# An antibody against a bacterial core-binding domain

Look first at the surface our antibody covers: a largely helical face, rich in arginine and lysine, with a glycine-rich loop beside it. It belongs to a bacterial core-binding (CB) domain-containing protein.

The target: MKPDDSWVNDWRYGLVPEKEREVSGHLLGVFQDFWRWAQLDQKSKTTRQRYGGALHALGGWAVEQIAEGKASEDVYQLLVEATSGGDGPLIHLDSEEWQRELDMVCRKLYQFLVSQS

The starting antibody Fv: VH: EVQLQESGPSLVKPSQTLSLTCSVTGDSFFDDEWSWIRKFPGNKLEYMGYIEDDGLAYYHPSLKSRISITRDTSKNQYYLQLNSVTTEDTATYYCASEPFEVWGAGTTVTVSS VL: DIVLTQSPATLSVTPGDSVSLSCRASQSVHRALHWYQQKSHESPRLLIKYATTLESGIPSRFSGSGSGTDFTLSINSVETEDFGMYFCQQDVIPPYTFGGGTKLEIK

Folding the sequences together gives this model.
Amino acid sequence: MKPDDSWVNDWRYGLVPEKEREVSGHLLGVFQDFWRWAQLDQKSKTTRQRYGGALHALGGWAVEQIAEGKASEDVYQLLVEATSGGDGPLIHLDSEEWQRELDMVCRKLYQFLVSQS
Amino acid sequence: EVQLQESGPSLVKPSQTLSLTCSVTGDSFFDDEWSWIRKFPGNKLEYMGYIEDDGLAYYHPSLKSRISITRDTSKNQYYLQLNSVTTEDTATYYCASEPFEVWGAGTTVTVSS
Amino acid sequence: DIVLTQSPATLSVTPGDSVSLSCRASQSVHRALHWYQQKSHESPRLLIKYATTLESGIPSRFSGSGSGTDFTLSINSVETEDFGMYFCQQDVIPPYTFGGGTKLEIK
């Protein structure tokens, strides 16, 4: 539900394990800061589940991009680039509903990311 | 598909409270923010404020002392209340989903004696 | 409050012309600048989100550019259905604000 240390283990792509673990730790930290900034502990269970699912999926995607050499290893820069277009990365190819939820969470994440610069 | 529809009085007297309802209908829909926007005579748009899914609302500073945005999730409705209106509050009022991808049809409210 | 200044206030063109509409922000809004079209007696319609992203269902003759403080909406070969009001809007720094609009009208 909310970001915790178990997410690092879920984001194992397997191509570059040590780098994947390092960037997963950084991603977790950013998502935990975002969770606090957006006051998600105070929101409904349904809202927390939607945000948690979206952030977990985004993290897995980000680790995959870095592992394949397709994205910056700077997690902050990667997340800004992934969210700066108004939609998140295309992850949920089989679910328009889940992709819309991801996109909405990514728009909120973008607001957080630019407020930290 | 999501649809938004505003409803409420078309005429309100000065010093009274303007109350509008936004009804949301459609298939599965989730949005974190629901906004009220108004368009004045002369085509100026003003963002009035929004409410999040958790019931927290944010207001334009110029309206903060007299505006209230609330919701009833069981009815899928969002409400605007604007107190102490004057003729300067005459406008077409819209509700919209974030990031303004879906707008209601708008309702014109005249404030006049 | 972030002031969005649109220019020109009115733009008179013949169908087939290509045009650009300007929006300038009083401080950086990063990429969180959106463009709307509003025709007479209609609700606003989102055209471009996040400065450059074309909304689904919007014709490809519309495009957006810019970031930070200077933004442009371009229409390549204006069609008769394009006449109306155009507004820019920012939603990154509360209170969220709209520009004053550009009226695109037939010459």

Nothing here is measured: the structures and all effects on binding are a model's predictions.

Antibody residues carry HC or LC, for heavy or light chain, and are numbered sequentially along each chain. Unprefixed residues are the target's. We compare each mutant with the parent sequence, the best design so far.

## Threonine in place of HC Phe30, isoleucine in place of HC Pro99, lysine in place of LC Arg31

These substitutions, in CDR-H1, H3 and L1, are together predicted to improve binding, and we carry them forward. HC Phe30 only grazes the target, whereas threonine rests against Glu97. HC Ile99 meets Arg107, as proline does. LC Lys31 keeps a backbone hydrogen bond to Tyr110 but loses arginine's bond to Ser84. Meanwhile, HC Asp54 gains hydrogen bonds to Ser44 and Thr47. The heavy chain may sit better, though we cannot credit any single change.

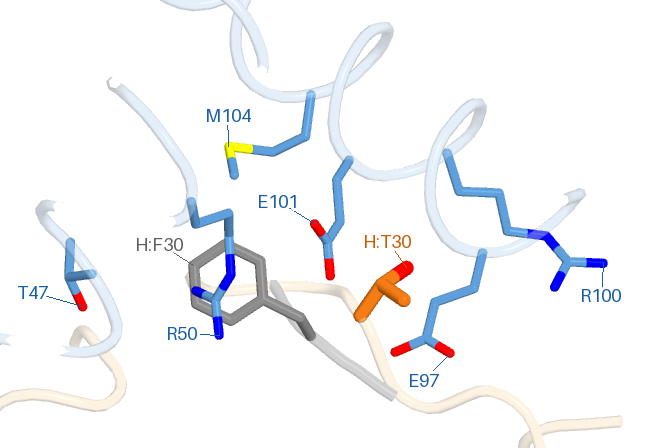
Threonine in place of HC Phe30 near Glu97 and Arg100, with the old side chain gray, the new one orange and target residues blue. These views use one predicted model apiece and draw its polar contacts as dashes; the text counts only contacts that most of the models share.

## Leucine in place of HC Asp31, asparagine in place of LC Asp91

This pair, in CDR-H1 and L3, is predicted to boost binding and joins the parent sequence. Neither residue at HC 31 makes steady contact. LC Asn91 loses a backbone hydrogen bond to Gln111, and HC Asp32 loses its bond to Tyr51. Two negative charges are gone, but the contacts don't explain the gain.

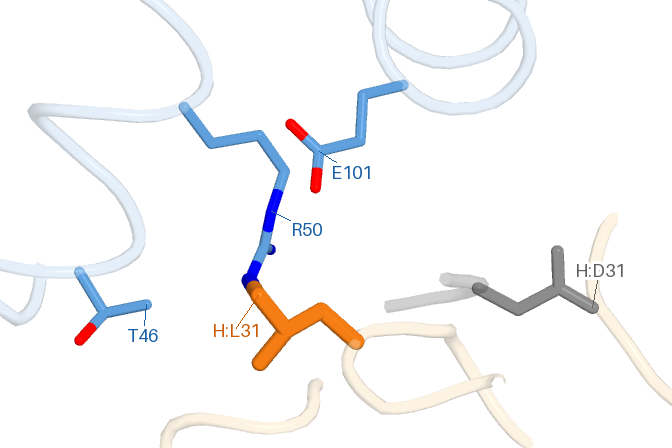
Leucine in place of HC Asp31 near Thr46, Arg50 and Glu101, with the old binder laid onto the new pose.

## Tyrosine in place of HC Ile99, asparagine in place of LC Lys31

The predicted effect is strongly negative. Yet HC Tyr99 still lies against Arg107, and LC Asn31 keeps the backbone bond to Tyr110 and adds packing there. Nothing obvious breaks, so the cause is unclear.

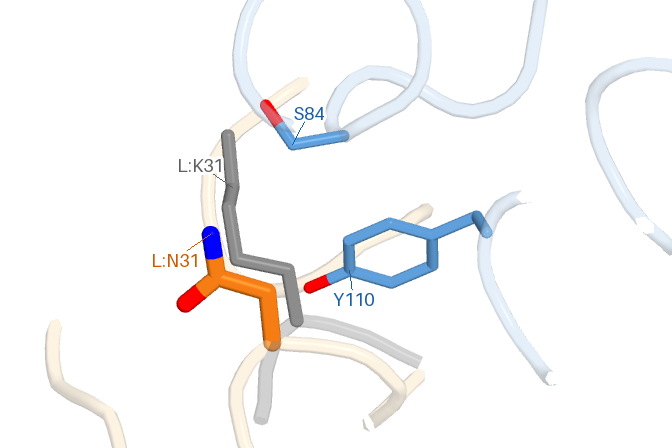
Asparagine in place of LC Lys31, beside Ser84 and Tyr110.

## Aspartate in place of HC Tyr58, threonine in place of LC Tyr50, isoleucine in place of LC Thr53

These changes to CDR-H2 and L2 are predicted to impair binding severely. No reliable pose emerges, so we reason from the parent sequence. There, HC Tyr58 has no steady contact, while LC Tyr50 spans Ser84, Gly85, Gly86, Arg107 and Tyr110, and LC Thr53 hydrogen-bonds to the Gly85 backbone. Losing that broad ring and that hydroxyl plausibly loosens the hold on the loop.

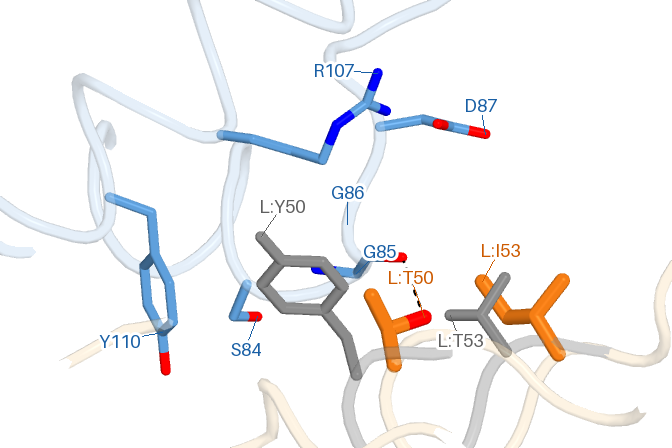
Threonine in place of LC Tyr50 and isoleucine in place of LC Thr53, with Ser84 through Asp87, Arg107 and Tyr110.

## Methionine in place of LC Tyr50

This lone substitution is predicted to weaken binding. Methionine still covers the loop and Tyr110 but lets go of Arg107, and LC Asn91 regaining its bond to Gln111 doesn't compensate. A flat ring probably suits both the exposed glycines and the arginine better than a flexible chain does.

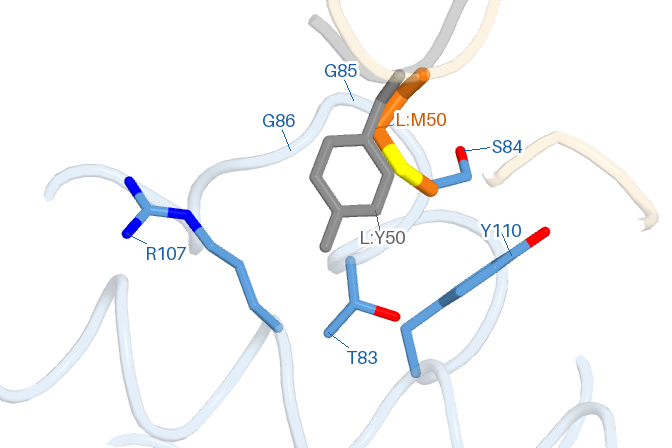
Methionine in place of LC Tyr50, among Ser84, Gly85, Gly86, Arg107 and Tyr110.

## Aspartate in place of HC Ile99, asparagine in place of LC Tyr50

Together, these are predicted to diminish binding. HC Asp99 forms a salt bridge with Arg107, and LC Asn50 hydrogen-bonds to the Ser84 backbone. But the smaller asparagine reaches neither Arg107 nor Tyr110. The new polar contacts apparently cannot repay the lost packing.

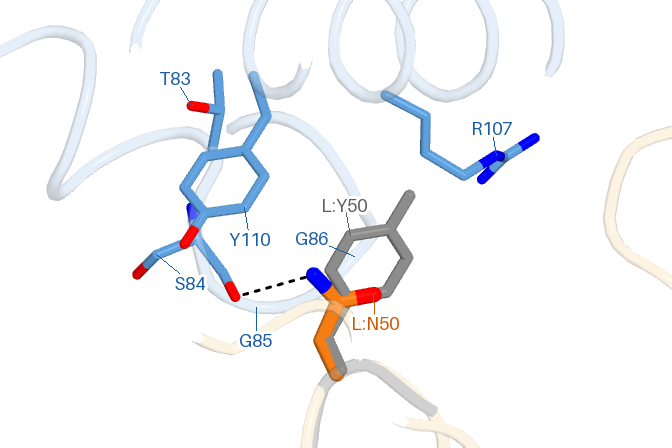
Asparagine in place of LC Tyr50, with Ser84, Gly85, Gly86, Arg107 and Tyr110.

## Glutamate in place of LC Ala32, phenylalanine in place of LC Tyr50

This mutant is predicted to weaken binding drastically, and its pose is uncertain. LC Ala32, in CDR-L1, just brushes Tyr110, and a larger, charged side chain may not fit there. Phenylalanine keeps the ring at LC 50 but drops the hydroxyl. Either could be responsible.

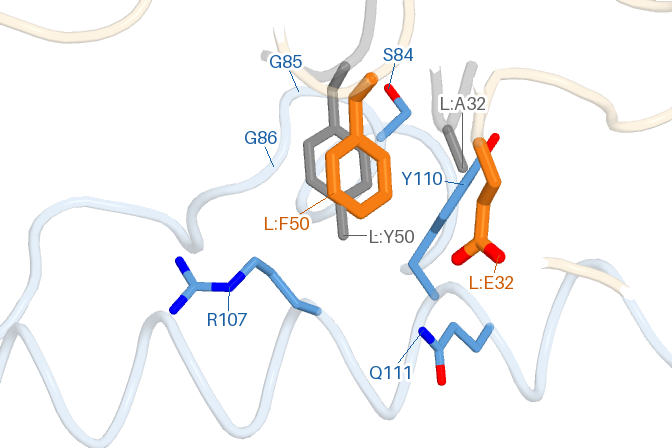
Glutamate in place of LC Ala32 and phenylalanine in place of LC Tyr50, near Arg107, Tyr110 and Gln111.

## Proline in place of LC Lys31

Here the predicted effect is sharply negative, with no dependable pose. The lysine bonds to Tyr110 through its backbone. Proline has no amide hydrogen and restricts backbone shape, so it may disrupt that bond or distort CDR-L1.

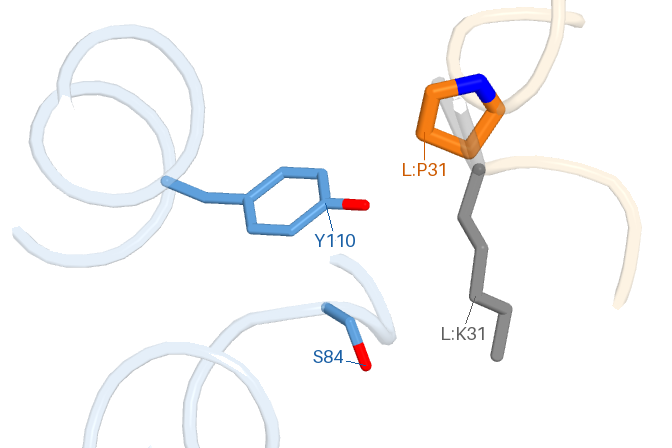
Proline in place of LC Lys31, with Ser84 and Tyr110.

## Tryptophan in place of HC Leu56

This CDR-H2 substitution is predicted to leave binding essentially unchanged, so leucine stays. Leucine skims Lys43, while tryptophan lies against both Gln42 and Lys43. Covering flexible polar side chains at the rim seems to buy little.

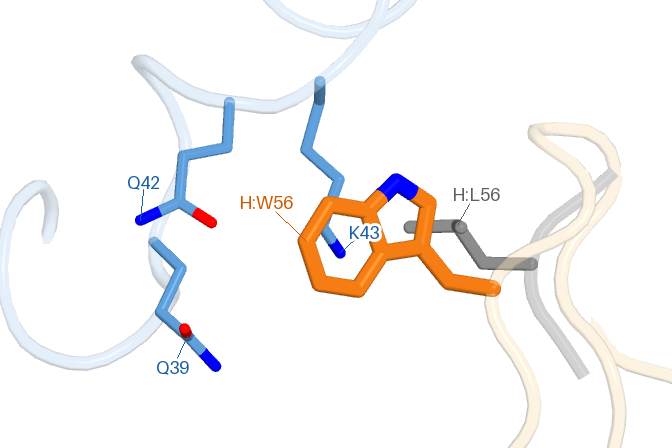
Tryptophan in place of HC Leu56, near Gln39, Gln42 and Lys43.

## Glutamine in place of HC Phe29, histidine in place of HC Asp54, threonine in place of LC Lys31

The trio is predicted to impair binding. In CDR-H1, HC Gln29 trades a glancing contact with Arg100 for others with Arg50 and Glu97. In CDR-H2, HC His54 leans on Lys43 without aspartate's negative charge, a possible cost. LC Thr31 adds hydrogen bonds to Ser84 and Tyr110, so once again extra bonds don't guarantee a gain.

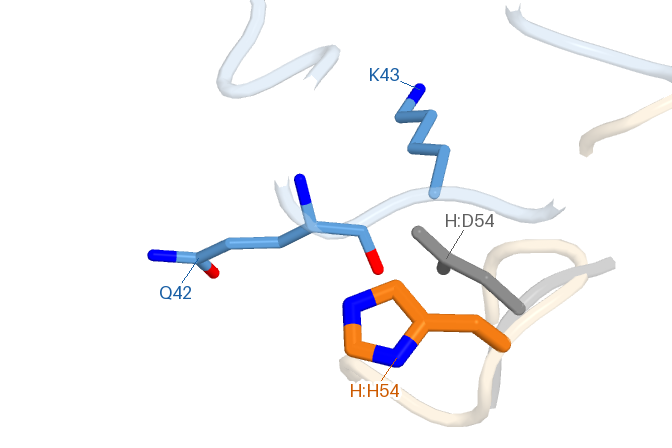
Histidine in place of HC Asp54 near Gln42 and Lys43, with the old binder laid onto the new pose.

## Histidine in place of HC Phe100

This CDR-H3 substitution is predicted to strengthen binding, and the mutant becomes the parent sequence. Phenylalanine has no steady partner, but histidine settles against the target's Arg100. Elsewhere, HC Leu31 now meets Tyr51 and Met104, and HC Glu33 also reaches Met104. The smaller, more polar ring may let the heavy chain nestle closer to the helices.

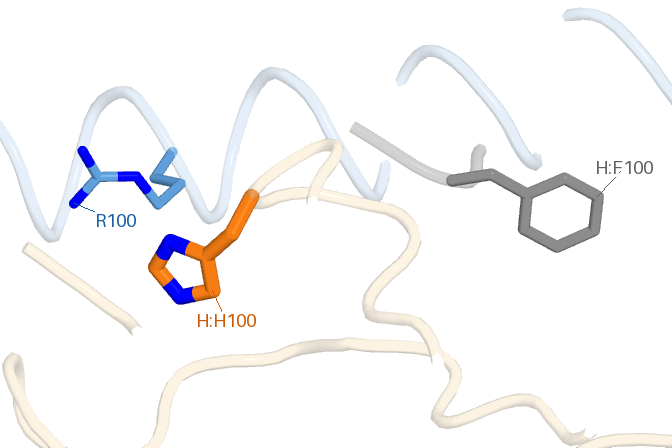
Histidine in place of HC Phe100 beside the target's Arg100, with the old binder laid onto the new pose.

## Methionine in place of HC Glu101, valine in place of LC Ile93

The predicted effect of this CDR-H3 and L3 pair is negative. Neither residue at LC 93 touches the target steadily. Methionine removes a likely repulsion from Asp87, but also HC Glu101's salt bridge to Arg107. The pose shifts: HC Leu31 and HC Glu33 leave Met104, and HC Glu52 loses its salt bridge to Lys43. The glutamate probably helps position the heavy chain.

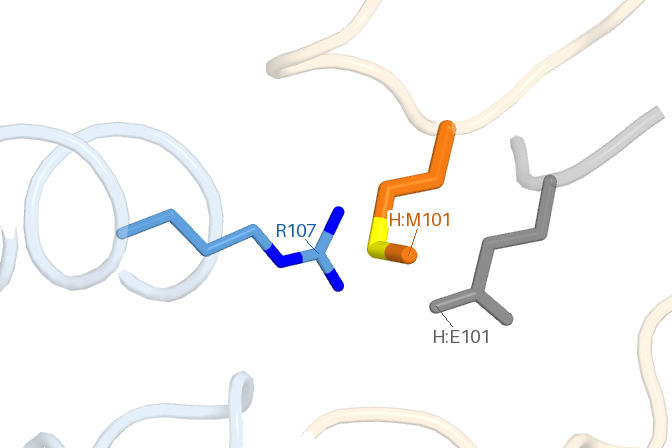
Methionine in place of HC Glu101, next to Arg107.

## Aspartate in place of HC Leu31, serine in place of HC Asp54

These two are predicted to diminish binding greatly. HC Asp31 gains a salt bridge to Arg50 but abandons leucine's packing on Tyr51 and Met104. HC Ser54 loses aspartate's hydrogen bond to the Ser44 backbone. HC Glu33 and HC Glu98 also leave Met104, suggesting that one new charge pair cannot replace a snug fit.

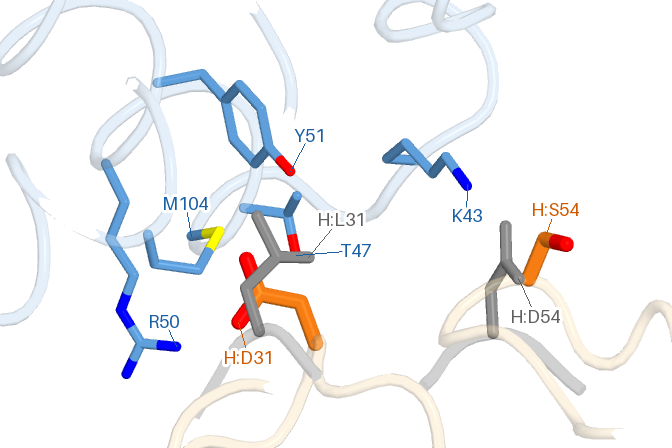
Aspartate in place of HC Leu31 and serine in place of HC Asp54, near Lys43, Arg50, Tyr51 and Met104, with the old binder laid onto the new pose.

## Alanine in place of HC Asp54

By itself, alanine is predicted to weaken binding. It still touches Lys43 but cannot make aspartate's bond to Ser44. HC Asp53 picks up bonds to Ser44 and Thr47, yet HC Glu33 and HC Glu98 again leave Met104. So the carboxylate at HC 54 seems to steady contacts well beyond its own.

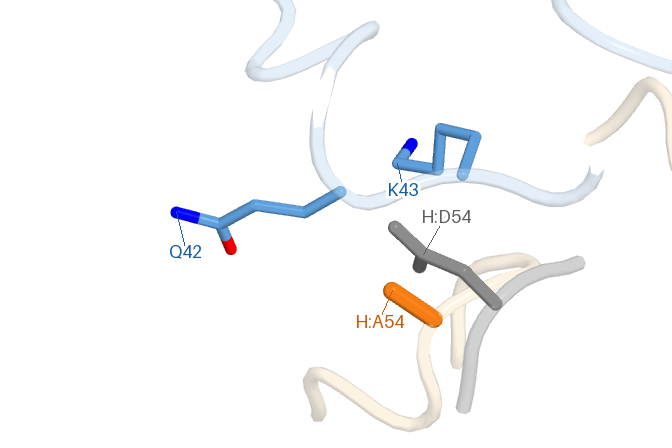
Alanine in place of HC Asp54, beside Gln42 and Lys43.

## Isoleucine in place of LC Lys31

This substitution is predicted to impair binding heavily. Isoleucine rests on Ser84, and the backbone bond to Tyr110 disappears. Arg107 loses both its salt bridge with HC Glu98 and its contact with LC Tyr50. The branched, nonpolar side chain may displace CDR-L1, with effects across both chains.

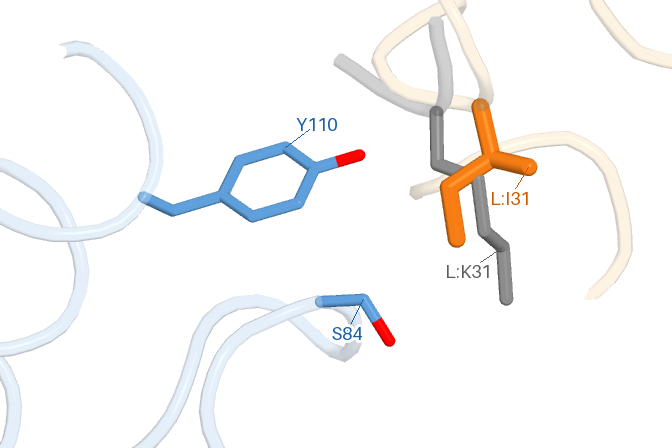
Isoleucine in place of LC Lys31, with Ser84 and Tyr110.

## Serine in place of HC Leu31, glutamate in place of HC Asp53, valine in place of HC Ile99

For this mutant, the predicted effect is negative. In CDR-H2, HC Glu53 turns a faint contact with Arg50 into a salt bridge and bonds to Thr47. However, HC Ser31 gives up Tyr51 and Met104. HC Val99 retains only Met104, where isoleucine also covers Arg100, Asp103 and Arg107. Shrinking two nonpolar side chains likely outweighs the polar gains.

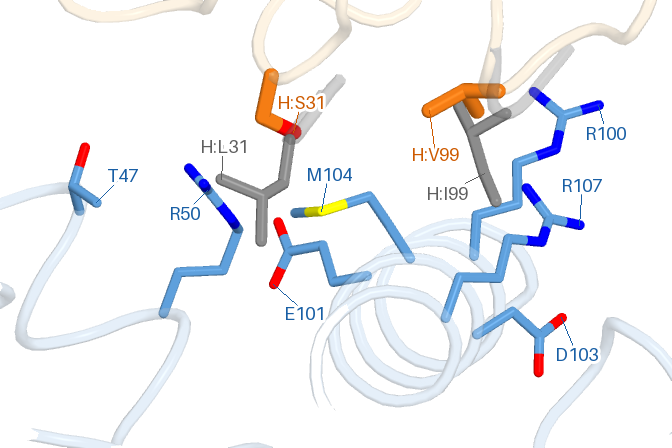
Serine in place of HC Leu31 and valine in place of HC Ile99, with Arg50, Arg100, Asp103, Met104 and Arg107.

## Tyrosine in place of HC Asp27, isoleucine in place of LC His30

These CDR-H1 and L1 substitutions are predicted to diminish binding substantially. LC Ile30 touches Val114 just as histidine does. HC Tyr27 forfeits the salt bridge to Arg100 and finds no steady partner, while HC Glu98 and HC Ile99 lose contacts with Arg107. The missing charge is the likelier cause, though it isn't tested alone.

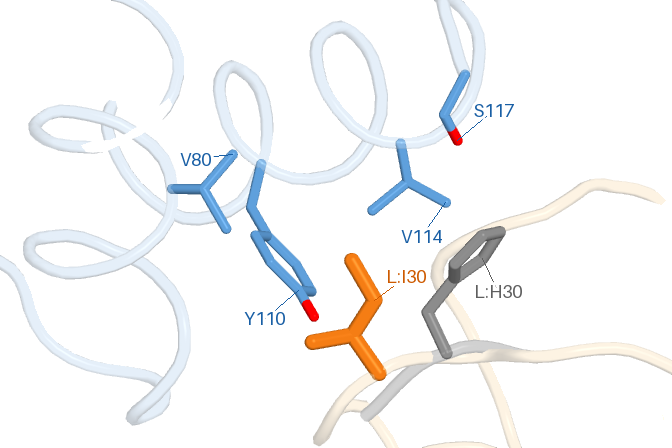
Isoleucine in place of LC His30, near Val80, Tyr110, Val114 and Ser117.

## What this target wants

The best design overall is the mutant that introduces HC His100. It also carries HC Thr30, HC Leu31, HC Ile99, LC Lys31 and LC Asn91. Its interface is modelled with confidence, and it is predicted to improve binding greatly over the start.

Its sequence: VH: EVQLQESGPSLVKPSQTLSLTCSVTGDSFTLDEWSWIRKFPGNKLEYMGYIEDDGLAYYHPSLKSRISITRDTSKNQYYLQLNSVTTEDTATYYCASEIHEVWGAGTTVTVSS VL: DIVLTQSPATLSVTPGDSVSLSCRASQSVHKALHWYQQKSHESPRLLIKYATTLESGIPSRFSGSGSGTDFTLSINSVETEDFGMYFCQQNVIPPYTFGGGTKLEIK

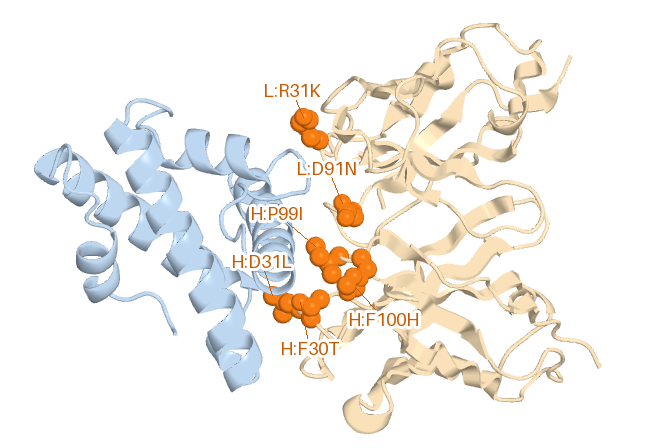
The final complex, target pale blue and binder pale orange, with side chains that differ from the start as orange spheres.

The predictions favor a heavy chain with acidic side chains facing the target's positive charges: HC Asp27 at Arg100, HC Glu33 at Lys108, HC Glu52 and HC Asp54 near Lys43, and HC Glu98 and HC Glu101 at Arg107. Among these, they favor nonpolar packing on Met104 from HC Leu31 and HC Ile99, with histidine at HC 100 against Arg100.

On the light chain, they favor tyrosine at LC 50, bridging the glycine-rich loop and the helix, and lysine at LC 31, its backbone bonded to Tyr110. LC Lys49 and LC Thr53 also hold the loop, while CDR-L3 meets Gln111.

They disfavor proline or isoleucine at LC 31, giving up the tyrosine at LC 50, removing the carboxylate at HC 54, and trading close packing for an extra salt bridge or hydrogen bond.